# Side-chain replacements in a minibinder against a *Hoeflea* stress protein

A tryptophan on one of the target's strands lies against several side chains of the starting binder. The target is a general stress protein from *Hoeflea* with an FMN-binding split barrel domain, and the binder is an 83-residue design with two helices. All structures and outcomes described here are computed predictions, not measurements.

Target sequence: MTQIDRNHVWDMIEDMRVCMLVTWDGSRQSARPMGPMPIRDENAIYFFTDVKAEKDDQIREFPIVTLAYVDTSNNDYVSLTGTATLTNDRRKIEQLWSPVMKTWWEDAHDENIRLIKVVPEDAQAWDGPGGLVASVKMAAAAAGMGEVDLGESAKVKM

Starting binder: SLEKQRALVNLFALDFIYEFMIKALEEEIKIVEQAIERVENSENKNKALLKFLYKLKKILEDFLQETKDSLKEAQRQIRILMQ

Co-folded model of the target and the binder:
Amino acid sequence: MTQIDRNHVWDMIEDMRVCMLVTWDGSRQSARPMGPMPIRDENAIYFFTDVKAEKDDQIREFPIVTLAYVDTSNNDYVSLTGTATLTNDRRKIEQLWSPVMKTWWEDAHDENIRLIKVVPEDAQAWDGPGGLVASVKMAAAAAGMGEVDLGESAKVKM
Amino acid sequence: SLEKQRALVNLFALDFIYEFMIKALEEEIKIVEQAIERVENSENKNKALLKFLYKLKKILEDFLQETKDSLKEAQRQIRILMQ
Repeated sequence: MTQIDRNHVWDMIEDMRVCMLVTWDGSRQSARPMGPMPIRDENAIYFFTDVKAEKDDQIREFPIVTLAYVDTSNNDYVSLTGTATLTNDRRKIEQLWSPVMKTWWEDAHDENIRLIKVVPEDAQAWDGPGGLVASVKMAAAAAGMGEVDLGESAKVKM
Repeated sequence: SLEKQRALVNLFALDFIYEFMIKALEEEIKIVEQAIERVENSENKNKALLKFLYKLKKILEDFLQETKDSLKEAQRQIRILMQ
């Protein structure tokens, strides 16, 4: 079995820009894509959320969550379970703010902004063994297939 | 219970991950199969390359089967806990 330690998990999630946040809604699981902000020194992963979001009530009642990270291009996967809390820490919100957030809020002072703070407790990770993606690409090249695209992109004419 | 809820959110994350892993592995296997076909159909059948390609295919197939087995177990555990 591949030996993966805590630092390796942090290395992986710091390179991943999106995860699925899995919560419990009282009767079933619920999941949505979120943008994680991992802070290794704090042993925490932060997410921006809106005070009106339905997942906030779910977290308040059932604070155990799982973050599912998927990167099929590199065959990197992480399942990370931890305890989530909601916070209105204005200093932390301003510290973590970036211009990309203007898609959702005008600036960091928007009163509706909240943070979800996840403290990791355990994780399972798959770092594609022995560079399998690279091996498949090299195999295709050796067979004269040219460069293969293991991540599919579609060009759509409108 | 909290333990049941913790298990369910973890199992759903695993189910989600395994489904993506399976799709990626199936695509990788298809590419290796195409490579094998091209080398086998070439005038100069590179024997060392074919041996490597079949070994790589076996590695991918074993990982795919392991992942499928893990998905089945996760789904079984979900059904038990949702009873």

The binder's first helix crosses the target's strands, including that tryptophan, Trp126, while its second meets the target helix around Val136. Each mutant is compared with the parent sequence, the best design up to that point.

## 1. Q5N and E28Y

Consider Q5N with E28Y, which is predicted to improve binding. In the first helix, Asn5 gives up the target's Trp24 but hydrogen-bonds to the backbone of its Ile64. Tyr28 trades glutamate's hydrogen bond to target Asn75 for wider contact, adding Val133 and Leu150 to Val136. A ring plausibly suits this largely nonpolar patch, though either replacement could be responsible. Both are carried forward.

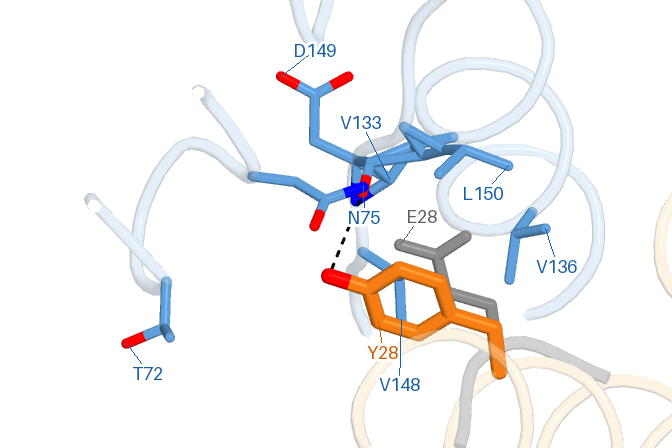
E28Y beside target Asn75, Val133, Val136 and Leu150, with the old side chain gray, the new one orange and target residues blue. The close-ups each come from a single predicted structure, whose polar contacts are dashed; the text follows the consensus of the predictions, so the two can differ.

## 2. V9P, F12L, L25Q and F63M

For the mutant with V9P, F12L, L25Q and F63M, predicted binding deteriorates sharply. Val9 sits against the target's Val22, Thr23 and Ile64 to Thr66, with a backbone hydrogen bond to Thr66. Proline only grazes this surface and, lacking an amide hydrogen, may distort the helix. Leu12 also loses target Trp24, whereas Met63 adds target Pro129 and position 25 stays clear of the interface.

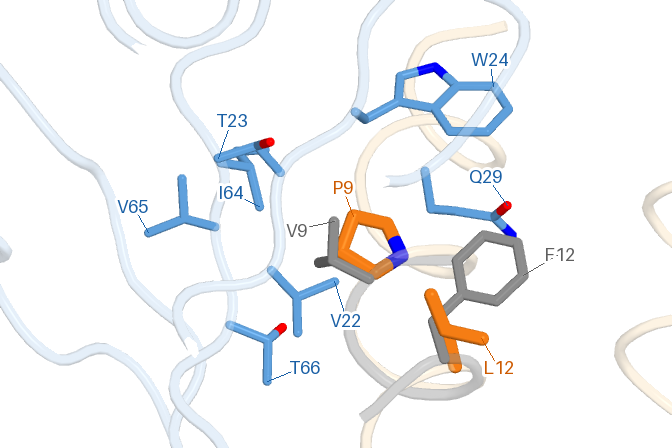
V9P and F12L near target Val22, Trp24, Gln29 and Thr66.

## 3. N5P, L8T, A13S and Y28F

Set against the parent sequence, the mutant with N5P, L8T, A13S and Y28F is predicted to bind far more weakly. No reliable bound arrangement emerges, so contacts cannot explain the loss. A helical proline could be at fault, as could the more polar side chains where Leu8 and Ala13 meet the target's Trp24 and Thr66.

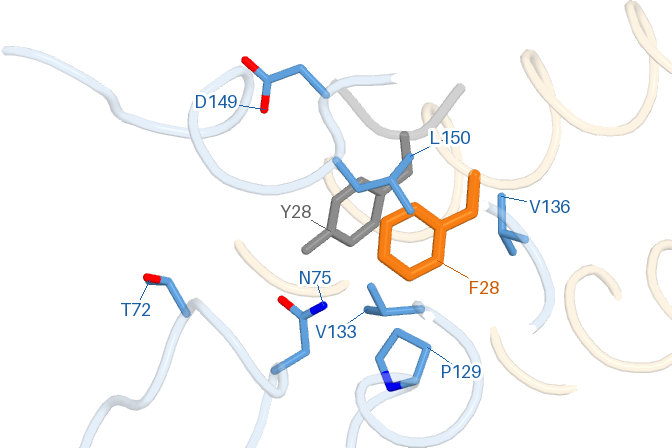
Y28F near target Asn75, Val133, Val136 and Leu150.

## 4. I17A and L56M

Combining I17A and L56M gives a large predicted loss, again without a dependable model of the complex. Ile17 lies among the target's Ala68, Tyr77, Ser79 and Trp126, and alanine would probably leave a gap there. Leu56, in the second helix, normally touches target Ser135 and Val136, so the flexible methionine may contribute too.

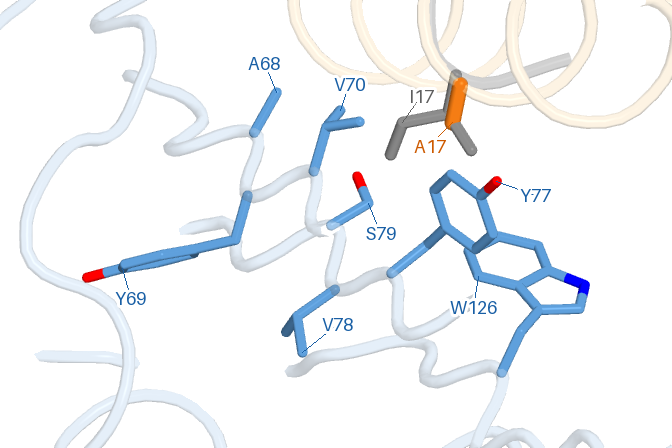
I17A among target Ala68, Tyr77, Ser79 and Trp126.

## 5. L60I and F63Y

Provided L60I and F63Y are present, the binder's hold is expected to tighten. Position 60 shifts from the target's Val136 to Leu132, and position 63 from Leu132 to the loop residues Gly128 and Pro129. Aromatic rings often stack well on proline, which may help here. Tyr28 also gains a hydrogen bond to the backbone of target Thr72. Both replacements join the parent sequence.

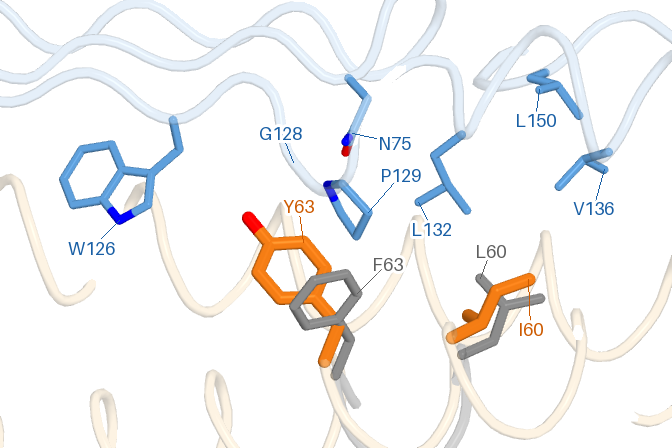
L60I and F63Y near target Gly128, Pro129, Leu132 and Val136.

## 6. L2H, L14F, L25I and L56N

All told, the mutant with L2H, L14F, L25I and L56N binds much more weakly in the prediction. His2 loses the target's Pro63 and Ile64, and Asn56 loses its Ser135 and Val136. Phe14 keeps target Trp126 and adds Ser79, while position 25 contributes little either way. Replacing interface leucines with polar residues is a likely cost.

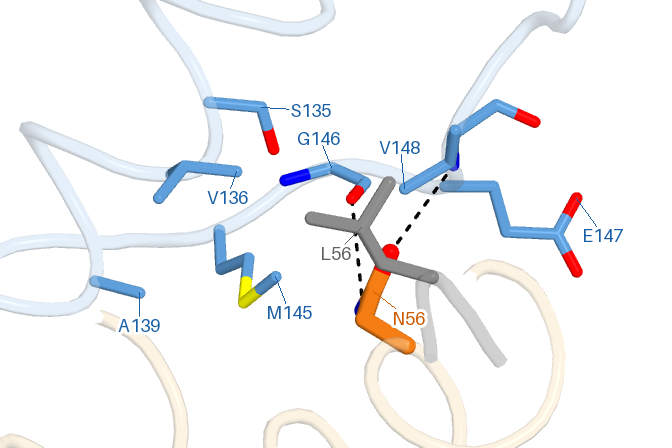
L56N near target Ser135, Val136 and Ala139.

## 7. F20W and F52K

Consider F20W with F52K, which leaves predicted binding about the same. Trp20 keeps the target's Val70 and exchanges Thr72 for Ala154, while Lys52 loses phenylalanine's contact with target Ala139. Position 20 seems to have room for a larger ring, and position 52 may be peripheral. Neither replacement is retained.

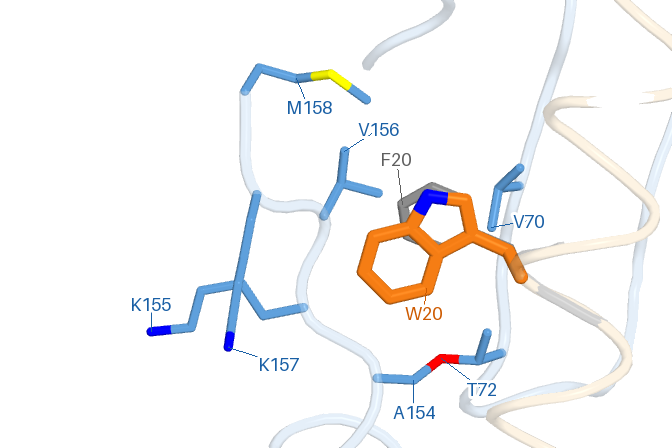
F20W near target Val70, Thr72 and Ala154.

## 8. N5Q, V9N, N10Y and F12V

With N5Q, V9N, N10Y and F12V, binding probably deteriorates. Asn9 takes over the hydrogen bond to the target's Ile64 backbone from position 5, but keeps little of valine's close fit. Tyr10 bonds to target Gln124 instead of Thr66, and Val12 loses target Trp24. The new polar contacts apparently do not repay the lost packing.

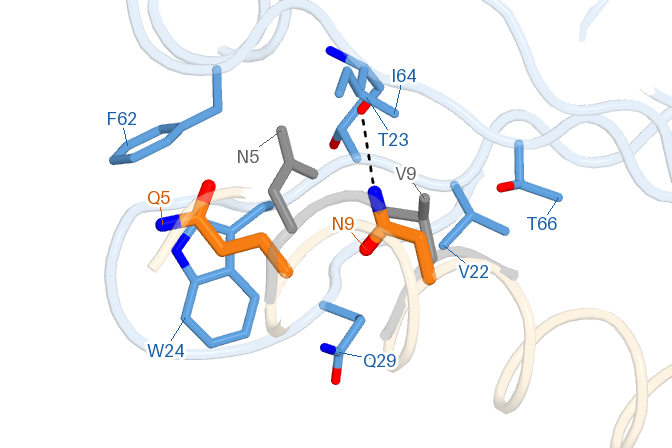
V9N and N5Q near target Val22, Trp24, Phe62 and Ile64.

## 9. V9L and M21S

The mutant with V9L and M21S is predicted to bind far more weakly than the parent sequence. Leu9 is still hydrophobic, yet loses the target's Val65 and Thr66, including the backbone hydrogen bond. Ser21 touches target Tyr77 but no longer reaches Trp126. A poor fit at position 9, lost cover of the tryptophan, or both could explain this.

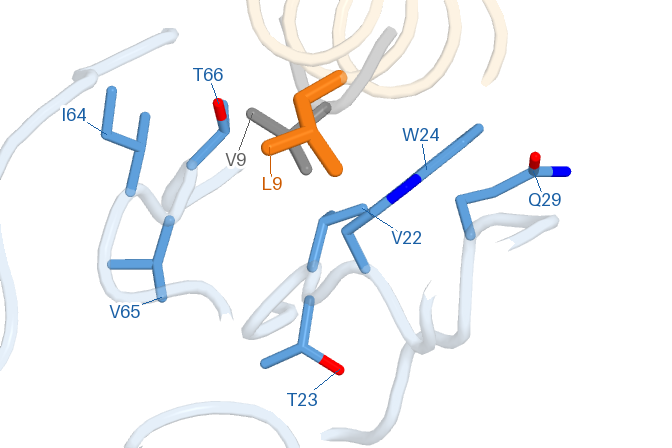
V9L near target Val22, Thr23, Ile64, Val65 and Thr66.

## 10. Y28I and M82F

For Y28I with M82F, the computed result is rough parity with the parent sequence. Ile28 retains only the target's Val136, losing the Thr72 hydrogen bond, and Phe82 leaves target Trp24 to brush Ser27. The contacts do not explain why these losses cost so little, but tyrosine appears dispensable at position 28. The parent sequence stands.

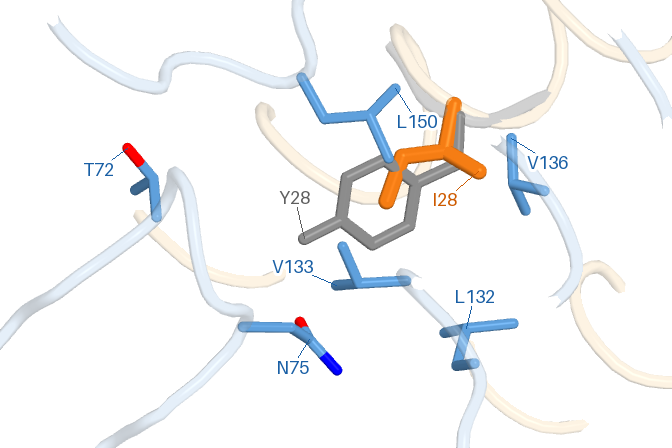
Y28I near target Thr72, Asn75, Val136 and Leu150.

## 11. N5G, F16Y, F20H and A35T

With N5G, F16Y, F20H and A35T present, the binder's predicted hold stays much the same. Gly5 loses the hydrogen bond to the target's Ile64, suggesting that it is not essential. Tyr16 and His20 both keep target Val70, though they give up Ala68 and Thr72 respectively. Thr35 settles against target Met145, perhaps compensating. None is carried forward.

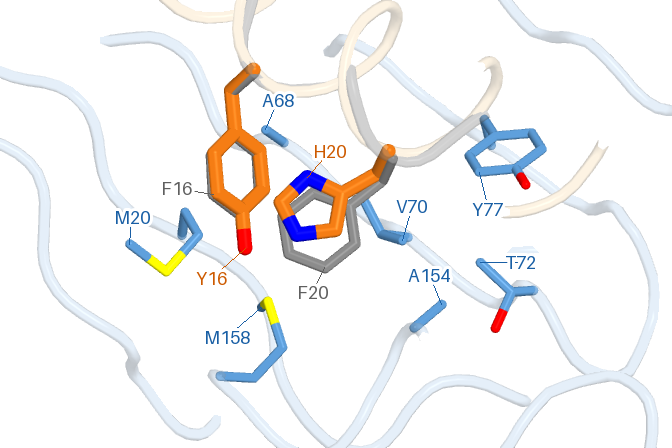
F16Y and F20H near target Met20, Ala68, Val70 and Thr72.

## 12. F20L and L56E

Overall, the mutant with F20L and L56E is expected to bind more weakly. Leu20 keeps the target's Val70 but loses Thr72, as the tolerated tryptophan and histidine do. Suspicion therefore leans toward Glu56, which hydrogen-bonds to target Ser135 but loses Val136 and brings charge to a mostly nonpolar helix face.

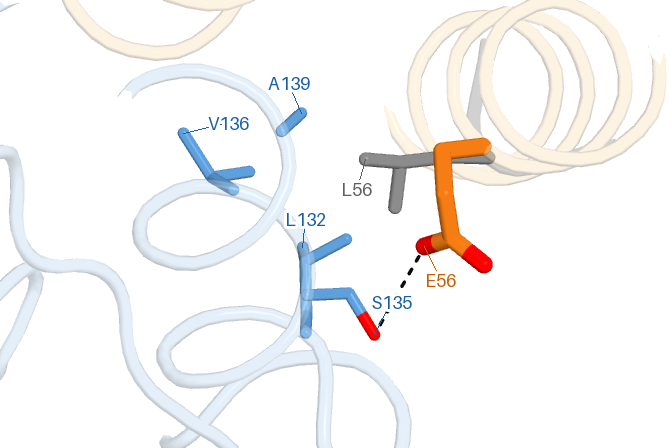
L56E near target Leu132, Ser135, Val136 and Ala139.

## 13. N5I, E26K, E27G and L49F

Consider N5I, E26K, E27G and L49F, which together improve predicted binding. Ile5 forgoes the hydrogen bond but stays against the target's aromatic Trp24 and Phe62. Phe49 extends leucine's contact with target Ala142 to Ala139 and Ala143, whose small side chains plausibly leave room for a ring. Positions 26 and 27 make little or no contact. All four are carried forward, with no single one shown to be responsible.

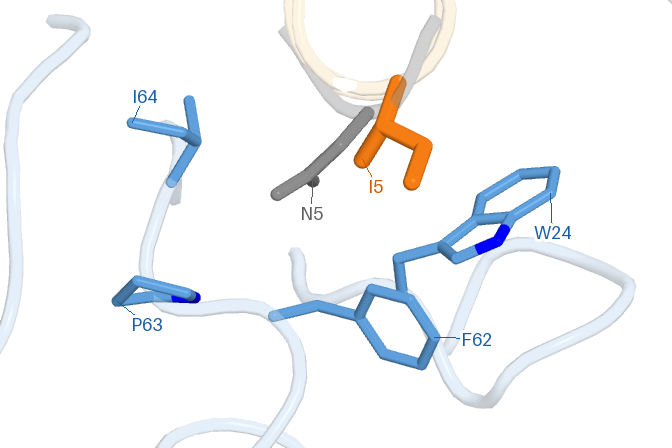
N5I near target Trp24, Phe62 and Ile64.

## 14. N10D, F12S, F49V and L56M

For the mutant with N10D, F12S, F49V and L56M, binding probably worsens. Asp10 still hydrogen-bonds to the target's Thr66 and Thr81, and Ser12 still meets its Gln29. The clearer losses are in the second helix, where Val49 only skims target Ala142 and Met56 loses Val136. Thinner coverage of the target helix is a reasonable explanation.

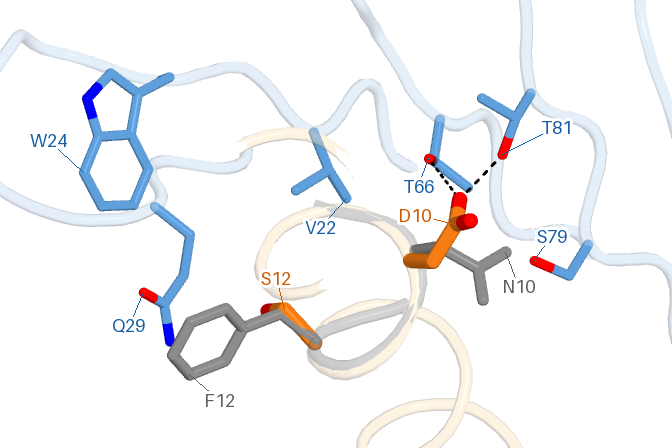
N10D and F12S near target Gln29, Thr66 and Thr81.

## 15. L14V, R38E, F52S and M82L

The mutant with L14V, R38E, F52S and M82L is predicted to bind about as well as the parent sequence. Val14 preserves contact with the target's Trp126. Glu38 keeps target Met145 but loses Ala143 and arginine's hydrogen bond to the Gly144 backbone, a bond that thus seems expendable. Positions 52 and 82 lose only glancing contacts. None is retained.

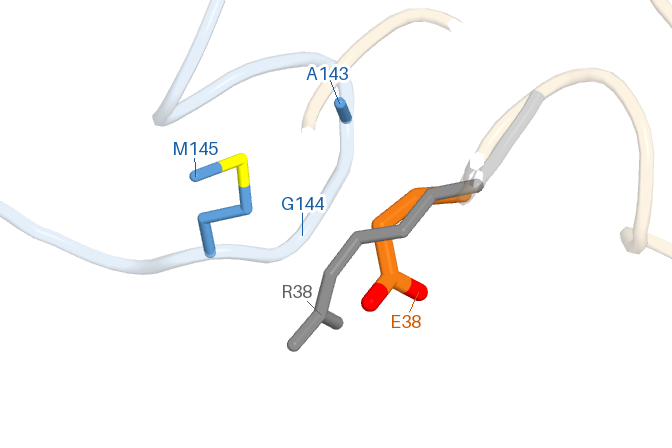
R38E near target Ala143, Gly144 and Met145.

## 16. V9I and L53Q

For V9I with L53Q, the result is a large predicted loss, and no trustworthy complex is obtained. Isoleucine adds just a methylene group, but may crowd valine's place by the target's Val22 and Val65. Glutamine introduces polarity where Leu53 meets target Ala139. The two effects cannot be separated.

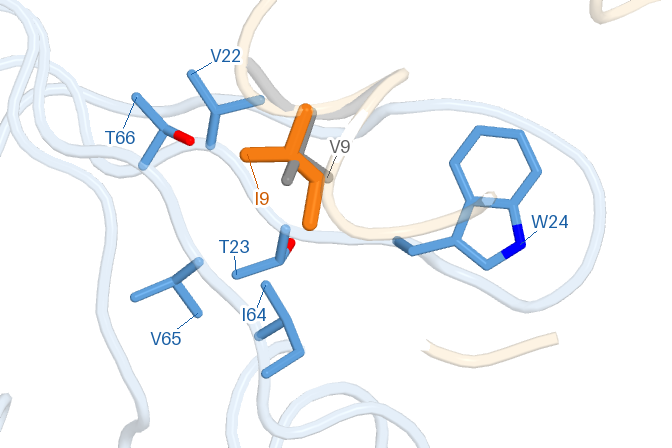
V9I, with the mutant laid onto the parent's pose, near target Val22, Thr23, Ile64 and Val65.

## The final design and what the target favors

The best design is mutant 13, which is predicted to bind far better than the start. It carries Q5I, E26K, E27G, E28Y, L49F, L60I and F63Y.

Final binder: SLEKIRALVNLFALDFIYEFMIKALKGYIKIVEQAIERVENSENKNKAFLKFLYKLKKIIEDYLQETKDSLKEAQRQIRILMQ

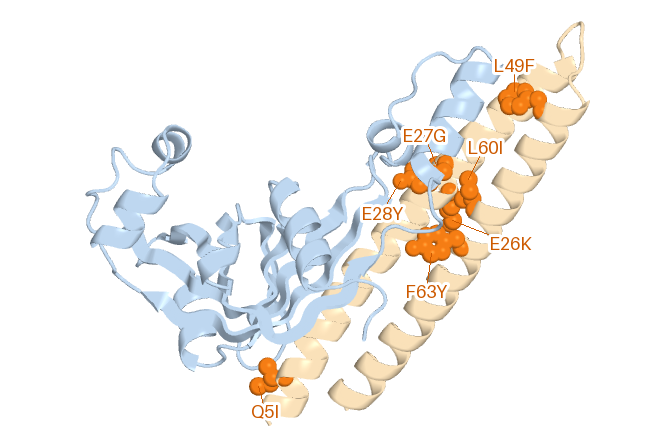
The final complex, with the target pale blue, the binder pale orange and side chains that differ from the start as orange spheres.

The predictions favor a largely hydrophobic interface, although every replacement is tested in company and individual roles remain inferences. Against the target's strands, they favor valine at binder position 9, since every mutant with proline, asparagine, leucine or isoleucine there fares worse. They also support keeping Phe12 near target Gln29, and Ile17 and Met21 against target Tyr77 and Trp126. The binder's Asn10 supplies hydrogen bonds to target Thr66 and Thr81, and its Arg6, never varied, forms salt bridges with target Glu121 and Asp122.

Against the target helix, the predictions favor binder Leu56 beside Val136, Phe49 and Leu53 on the alanine-rich face, and Ile60 with Tyr63 near Leu132 and Pro129. Binder positions 5, 20, 28, 38, 52 and 82 appear more permissive. The changes to avoid are prolines in the first helix, smaller or polar side chains at the central hydrophobic contacts, and hydrogen bonds bought at the cost of close nonpolar packing.